A surface that mixes exposed aromatic and aliphatic side chains with histidines and positive charges poses a double problem. A binder must shield the nonpolar groups from water while finding partners for any polar groups it buries. The target here, a Rieske domain-containing protein from Pseudomonadota, presents such a surface.

Target sequence: MSRYRIGNEADFPSNQVKACQAGGHNLAVYALRDGYYATQAACPHLKAPLAKGKVLDDRLIQCPWHRARFDIRTGEVMDWANFPPGIQMLNVVRKEKALQTYPIKVEDGVLYVEIAD

Starting design, an 88-residue helical minibinder: SEEERYLAEAKEMSRLALEEFSELTAMIMKLKAKNPERILDAYIKFAVDELFEFYPGLSEEFDRAMEKFEKELEKRKKEFLEAFRAAQ

Computed backbone of the complex, before any changes:
């Protein structure tokens, strides 16, 4: 388990997602009401950048490409690809896949991500 | 630079969108979808709108790339719809 510094708390506005790099890993980092979370940077459906998506209900990240929605804390798929209308035909060949998540620790106002390398 | 990285990402996203368009047209043909033109029009509008939203104000190079991308999608749409109608 490797631990990487990702920035200061002030760098991560509340209720937003931000693209980050740590130790050669591309991440999406979220500031939620109860803490900070990290996931893979790319949506598993088409590798769209999750940091360009929307944080919803202090819980979900909506992928900006096909509006798949994932629980930020667990990576669980909440909605699969559903936009634009008709895209669901591709779901026959594109199986649901959860987001990889990573723990974040806060020490003295600094965020660290833990990644199994 | 950061601008160079974003332009590269935008170009890669457009490349992936063209591949997805091809997969979508193949599935439309396989499943004999009822409203193929509507589905493809929705995809093109979506793909163009989202890439402009992802990378606003990048450069003239980006604007030219987006124009070329949209024209390529429209060309592929027309070619596909012609083939689809002929196969019905």
């Amino acid at each position: 388990m490797s631990r990487y510094r990702i920035g200061n708390e002030a760098d991560f506005p509340s209720n937003q997602v931000k693209a980050c790099q740590a130790g050669g890993h591309n991440l999406a980092v979220y500031a939620l009401r109860d803490g900070y979370y990290a996931t893979q940077a790319a949506c598993p459906h088409l590798k769209a950048p999750l940091a360009k998506g929307k944080v919803l209900d202090d819980r979900l990240i909506q992928c900006p490409w096909h509006r798949a929605r994932f629980d930020i804390r667990t990576g669980e798929v909440m909605d699969w690809a559903n936009f634009p209308p008709g895209i669901q035909m591709l779901n026959v060949v594109r199986k649901e896949k959860a987001l990889q998540t990573y723990p974040i620790k806060v020490e003295d106002g600094v965020l660290y991500v833990e990644i199994a390398d | 630079s950061e601008e160079e990285r974003y332009l590269a990402e935008a170009k890669e996203m457009s490349r992936l969108a063209l591949e997805e368009f091809s997969e979508l047209t193949a599935m439309i043909m396989k499943l004999k979808a009822k409203n193929p033109e509507r589905i493809l029009d929705a995809y093109i509008k979506f793909a163009v709108d989202e890439l402009f939203e992802f990378y606003p104000g990048l450069s003239e190079e980006f604007d030219r790339a987006m124009e070329k991308f949209e024209k390529e999608l429209e060309k592929r749409k027309k070619e596909f719809l012609e083939a689809f109608r002929a196969a019905q």

All structures here are modeled, and every statement about binding is a prediction drawn from a score of the modeled interface, with nothing measured.

At the start, binder helices 1 and 2 surround W65, a tryptophan in a target loop, while other binder residues gather around target M89. Each step edits the parent, the best design so far, and is judged against it.

Step 1 makes E50T in helix 2, and the variant is superior by the score. Both side chains lie against target W65, but threonine is short and uncharged, so it probably costs less to shelter beside the ring. Elsewhere, contacts shift: binder E12 gains a salt bridge to target K47, and binder M13 trades target W65 for P49. This variant becomes the parent.

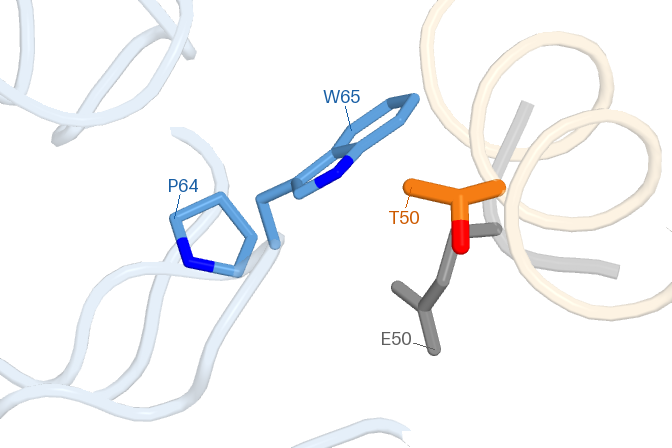
E50T beside target P64 and W65, with the old side chain in gray, the new one in orange and target residues in blue. These views use one predicted model apiece and draw its polar contacts as dashes; a bond that most other predictions lack is treated as absent in the text.

Step 2, R5E in helix 1, leaves predicted binding about the same. Neither residue keeps a steady contact with the target, which may be why even a charge reversal goes unnoticed. The parent retains R5.

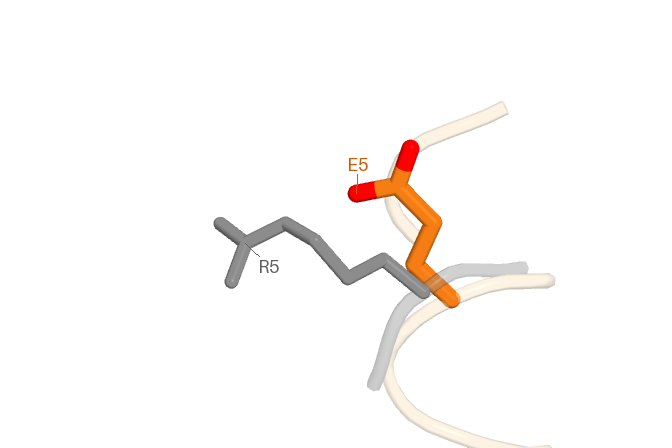
R5E, with no target residue near enough to draw.

Step 3 combines A17M and E20Q in helix 1 with F46V in helix 2, and is predicted to bind far more weakly. Binder M17 touches target W65, as alanine does. Neutral Q20, however, lacks the glutamate's salt bridge to target R94 and its hydrogen bond to target H66. The smaller V46 still reaches target F83 and P84 but loses W65. Lost polar pairing and lost aromatic packing are both plausible causes, and this step cannot separate the edits. None is kept.

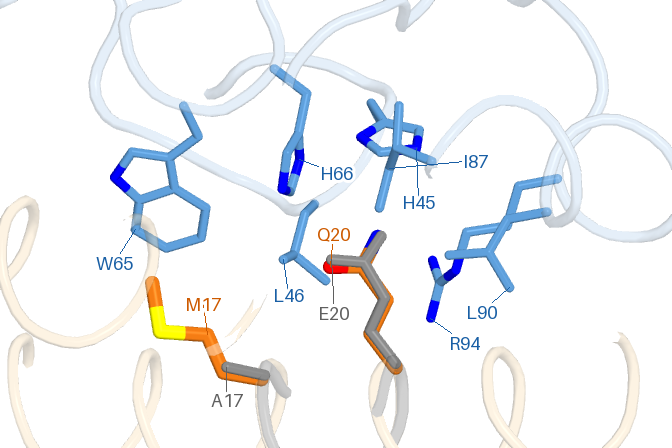
E20Q and A17M among target residues including L46, W65, H66 and R94.

Step 4 makes E20W alone, and the result is far inferior by the score. In the parent, the glutamate fits among target L46, I87 and L90 while pairing with H66 and R94. With tryptophan, the binder cannot be placed reliably, so there are no new contacts to interpret. A bulky, uncharged ring presumably suits neither the space nor its polar partners. E20 stays.

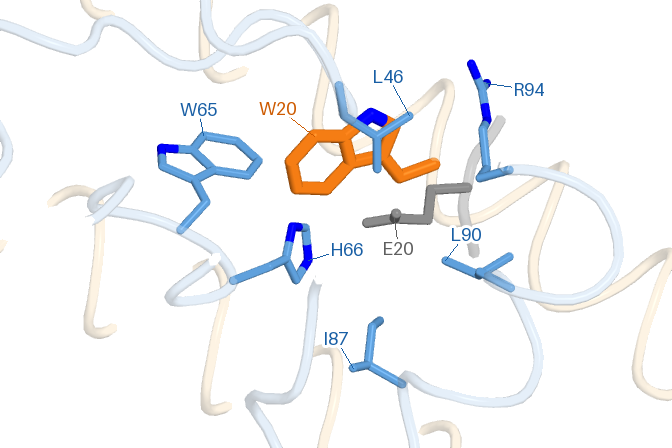
E20W with target L46, W65, H66, I87, L90 and R94.

Step 5, L51M in helix 2, is level with the parent by the score. Leucine and methionine both rest on target W65, suggesting that either medium-sized nonpolar chain will serve. L51 remains.

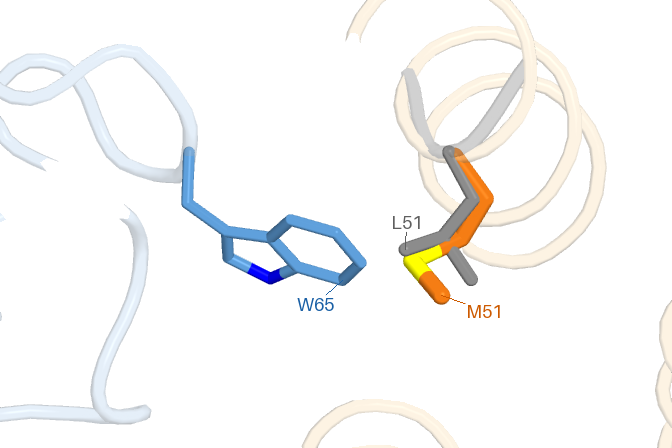
L51M next to target W65.

Step 6 introduces E12Y in helix 1, with little change in predicted binding. The salt bridge to target K47 gives way to a glancing contact, while binder M13 picks up target W65 and binder F46 picks up target H66. Either the bridge is worth little or these gains offset its loss. The edit is not carried forward.

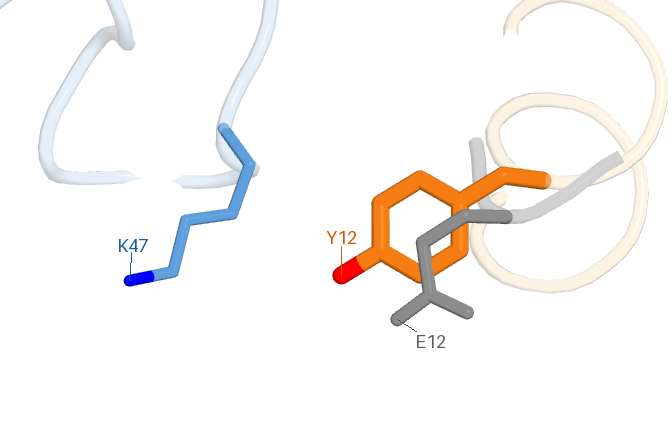
E12Y near target K47.

Step 7, A86K in binder helix 3, scores about the same as the parent. Neither side chain engages the target, so the added charge apparently has nothing to act on there. The parent is unchanged.

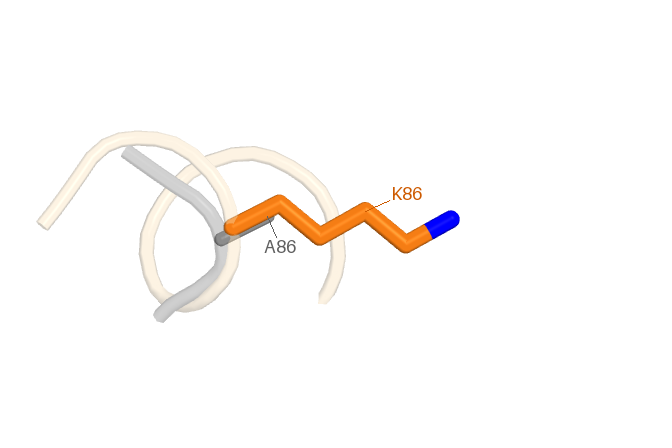
A86K, with no target residue within drawing range.

Step 8 places A17I in helix 1, and the variant is predicted to bind more weakly. Isoleucine still touches target W65, and binder M13 gains that contact too. However, M13 loses target P49, binder E20 loses target I87, and the salt bridge to target K47 disappears. A likely reading is that the larger, branched chain crowds a close fit and displaces its neighbors. Alanine is retained.

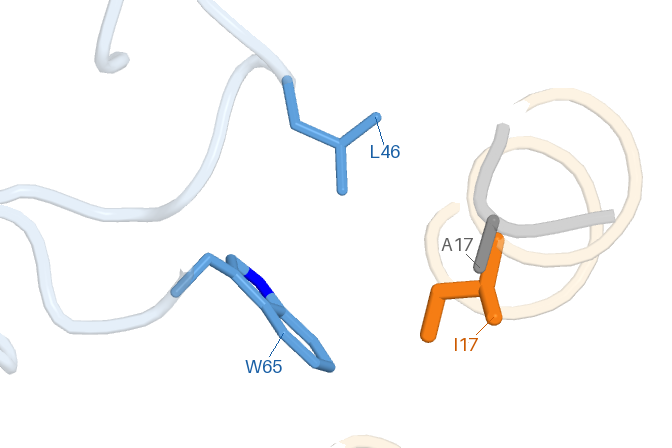
A17I beside target L46 and W65.

Step 9, F54M in helix 2, is predicted to bind more tightly. Like phenylalanine, methionine contacts target P49, K52, P64 and W65, and the backbone hydrogen bond to K52 persists. The differences lie on helix 1, where binder Y6, E9 and M13 gain target K52, P49 and W65, respectively, while binder E12 and L16 let go of target K47. A flexible chain in place of a rigid ring may allow the helices to settle better. M54 joins T50 in the parent.

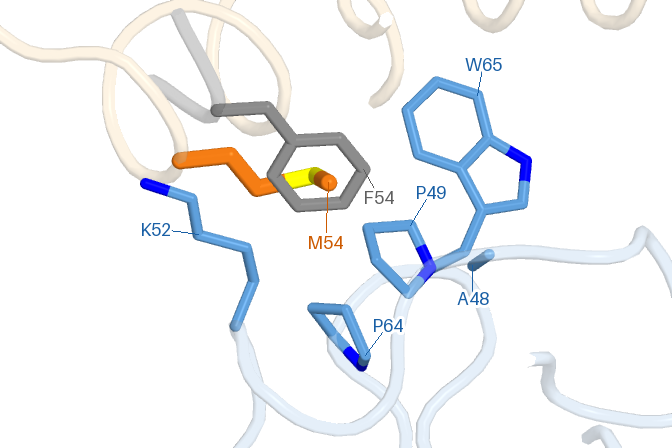
F54M among target A48, P49, K52, P64 and W65.

Step 10 tries E20Y, which is predicted to bind far more weakly. In the current parent, E20 hydrogen-bonds to target W65 and H66 and forms a salt bridge with R94. The tyrosine variant yields no trustworthy arrangement of the complex. Glutamine, tryptophan and tyrosine all lack the carboxylate, so a need for that group would fit every result at this position. The parent keeps E20.

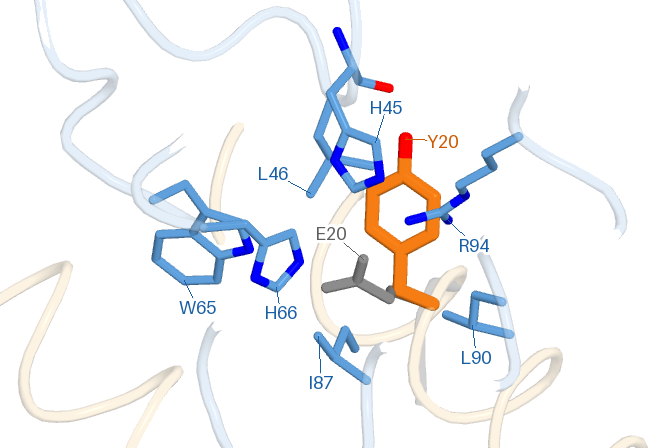
E20Y, with the variant laid onto the parent's pose, near target residues including W65, H66 and R94.

Step 11, L24K in helix 1, makes no real difference by the score. Leucine only brushes target G86, M89 and L90, and lysine is similarly peripheral. Some packing elsewhere drops out, including binder Y43 against target I87, at no evident cost. Lysine may be tolerated because its charge can remain in water. L24 stays.

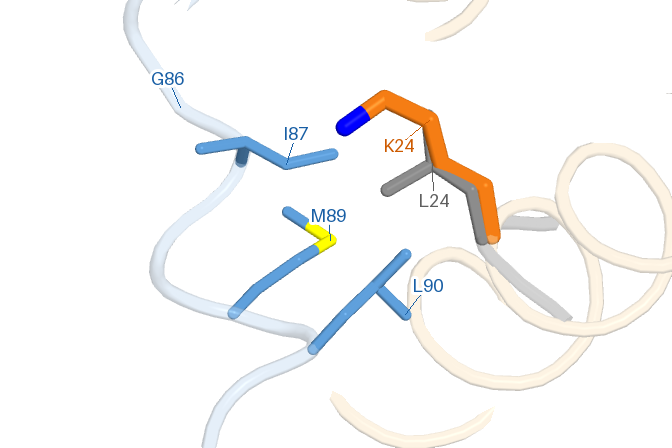
L24K near target G86, I87, M89 and L90.

Step 12 makes M13N in helix 1, and this variant is inferior by the score. Methionine spans target A48, P49 and W65, whereas asparagine only grazes the target loop from L46 to P49. The shorter, polar chain probably leaves nonpolar surface poorly covered. M13 is kept.

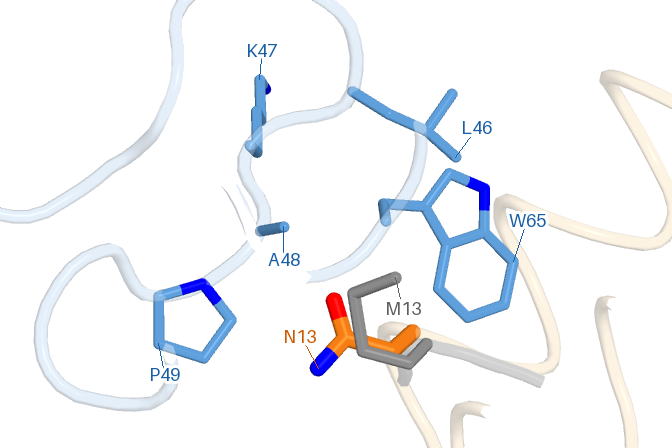
M13N with target L46, K47, A48, P49 and W65.

Step 13 combines I28K in helix 1, A42L in helix 2 and Y55Q in a loop, and is far inferior by the score. Binder K28 keeps the contact with target M89 but brings a charge to that nonpolar side chain. Position 42 only skims target P84 and P85 in either form. Binder Q55 loses the tyrosine's contact with target K52, and neighboring binder M54 comes away from target W65. The edits at 28 and 55 are the likelier causes, though neither is isolated. All three are discarded.

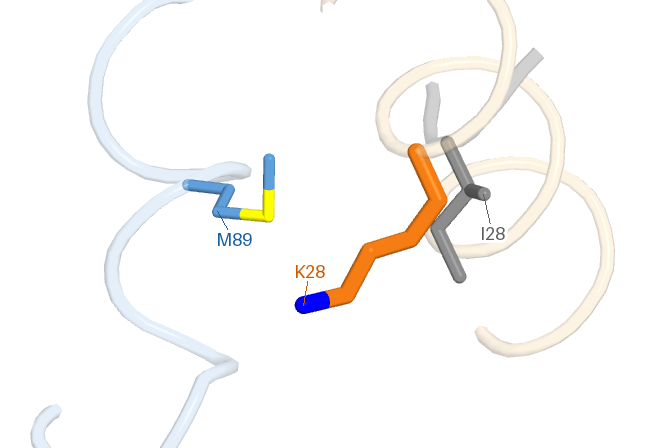
I28K beside target M89.

Step 14, S22D in helix 1, is predicted to bind about as well as the parent. Neither serine nor aspartate has a lasting target contact here, consistent with a position outside the interface. S22 remains.

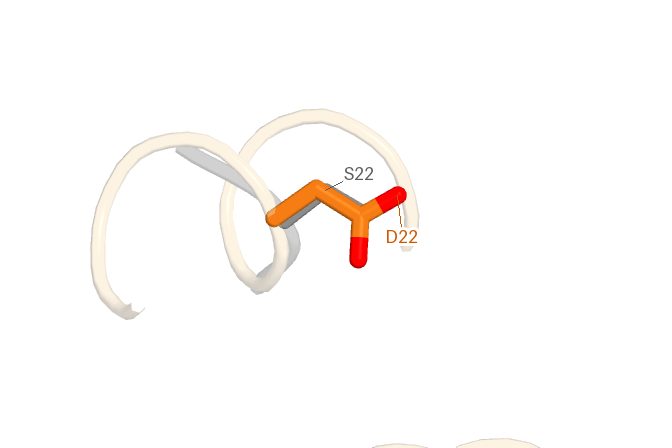
S22D, with no target residue close enough to appear.

Step 15 brings together Y6E and L31M in helix 1 and A42D in helix 2, and the variant is predicted to bind more tightly. At position 6, tyrosine packing against target K52 is replaced by a salt bridge to the same lysine. Binder M31 preserves the contact with target M89, and D42 gives up alanine's faint touch on target P84 and P85. The new charge pair is an appealing explanation, but the gain can be assigned only to the set. All three edits enter the parent.

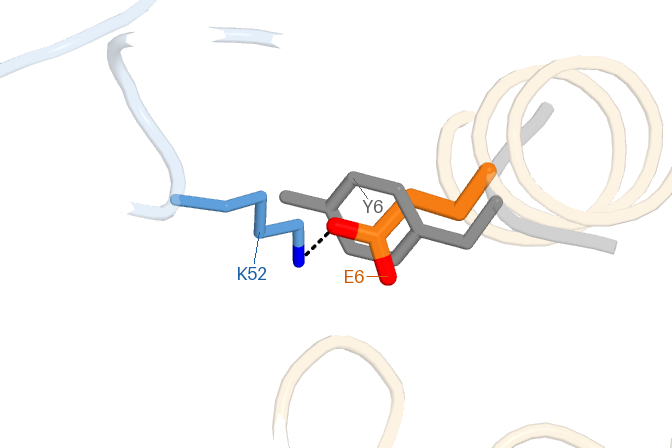
Y6E beside target K52.

Step 16 applies E6W, E9V and E23Y, all in helix 1, and predicted binding is far weaker. Binder W6 lies against target A19, P49 and K52 but cannot form the salt bridge. V9 retains the contact with target P49. Y23 hardly reaches target L90 and R94, whereas glutamate packs against the first and pairs with the second. Binder M54 also loses target W65. Removing the charge pairs plausibly outweighs the added nonpolar contact, although each edit's share is unknown. The parent stands.

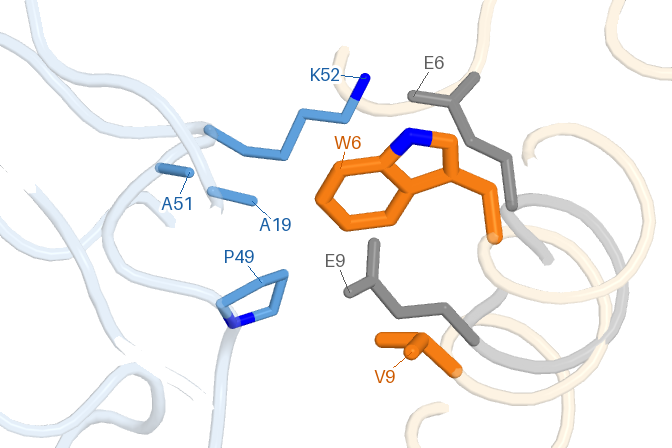
E6W and E9V with target A19, P49, A51 and K52.

The best design overall is the one from step 15, carrying Y6E, L31M, A42D, E50T and F54M. It is far superior to the start by the score, and its interface is modeled with confidence.

Final sequence: SEEERELAEAKEMSRLALEEFSELTAMIMKMKAKNPERILDDYIKFAVDTLFEMYPGLSEEFDRAMEKFEKELEKRKKEFLEAFRAAQ

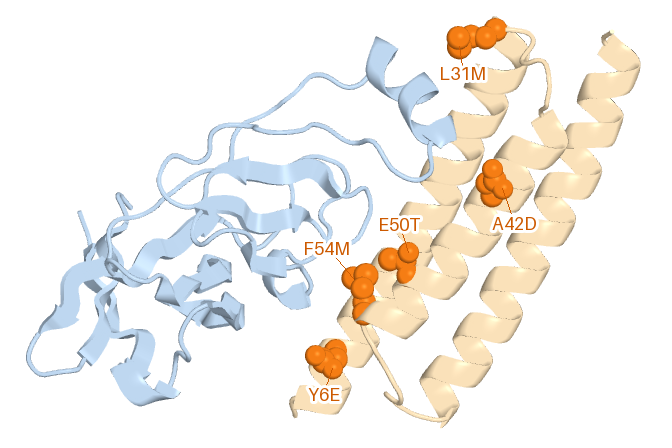
The whole final complex, with the target in pale blue, the binder in pale orange and side chains that differ from the start as orange spheres.

For this target, the predictions favor a close, largely nonpolar enclosure around its W65. On the binder, that means a long nonpolar chain at 13, a small residue at 17, threonine over glutamate at 50, leucine or methionine at 51, and methionine over phenylalanine at 54. Binder F46 and A47 complete the enclosure, Y55 rests on target K52, and binder M27, I28 and M31 cover target M89, though none of these is tested alone.

Among the polar positions, the clearest preference is for glutamate at binder position 20, facing target W65, H66 and R94. Glutamates at 6 and 23, paired with target K52 and R94, also appear favorable, on the weaker evidence of combined edits. Binder positions 5, 22 and 86 tolerate the changes of charge tried. The predictions argue against aromatic rings at 20, added bulk at 17 and a short polar chain at 13, and more tentatively against putting a charge at 28 or giving up the rings at 46 and 55.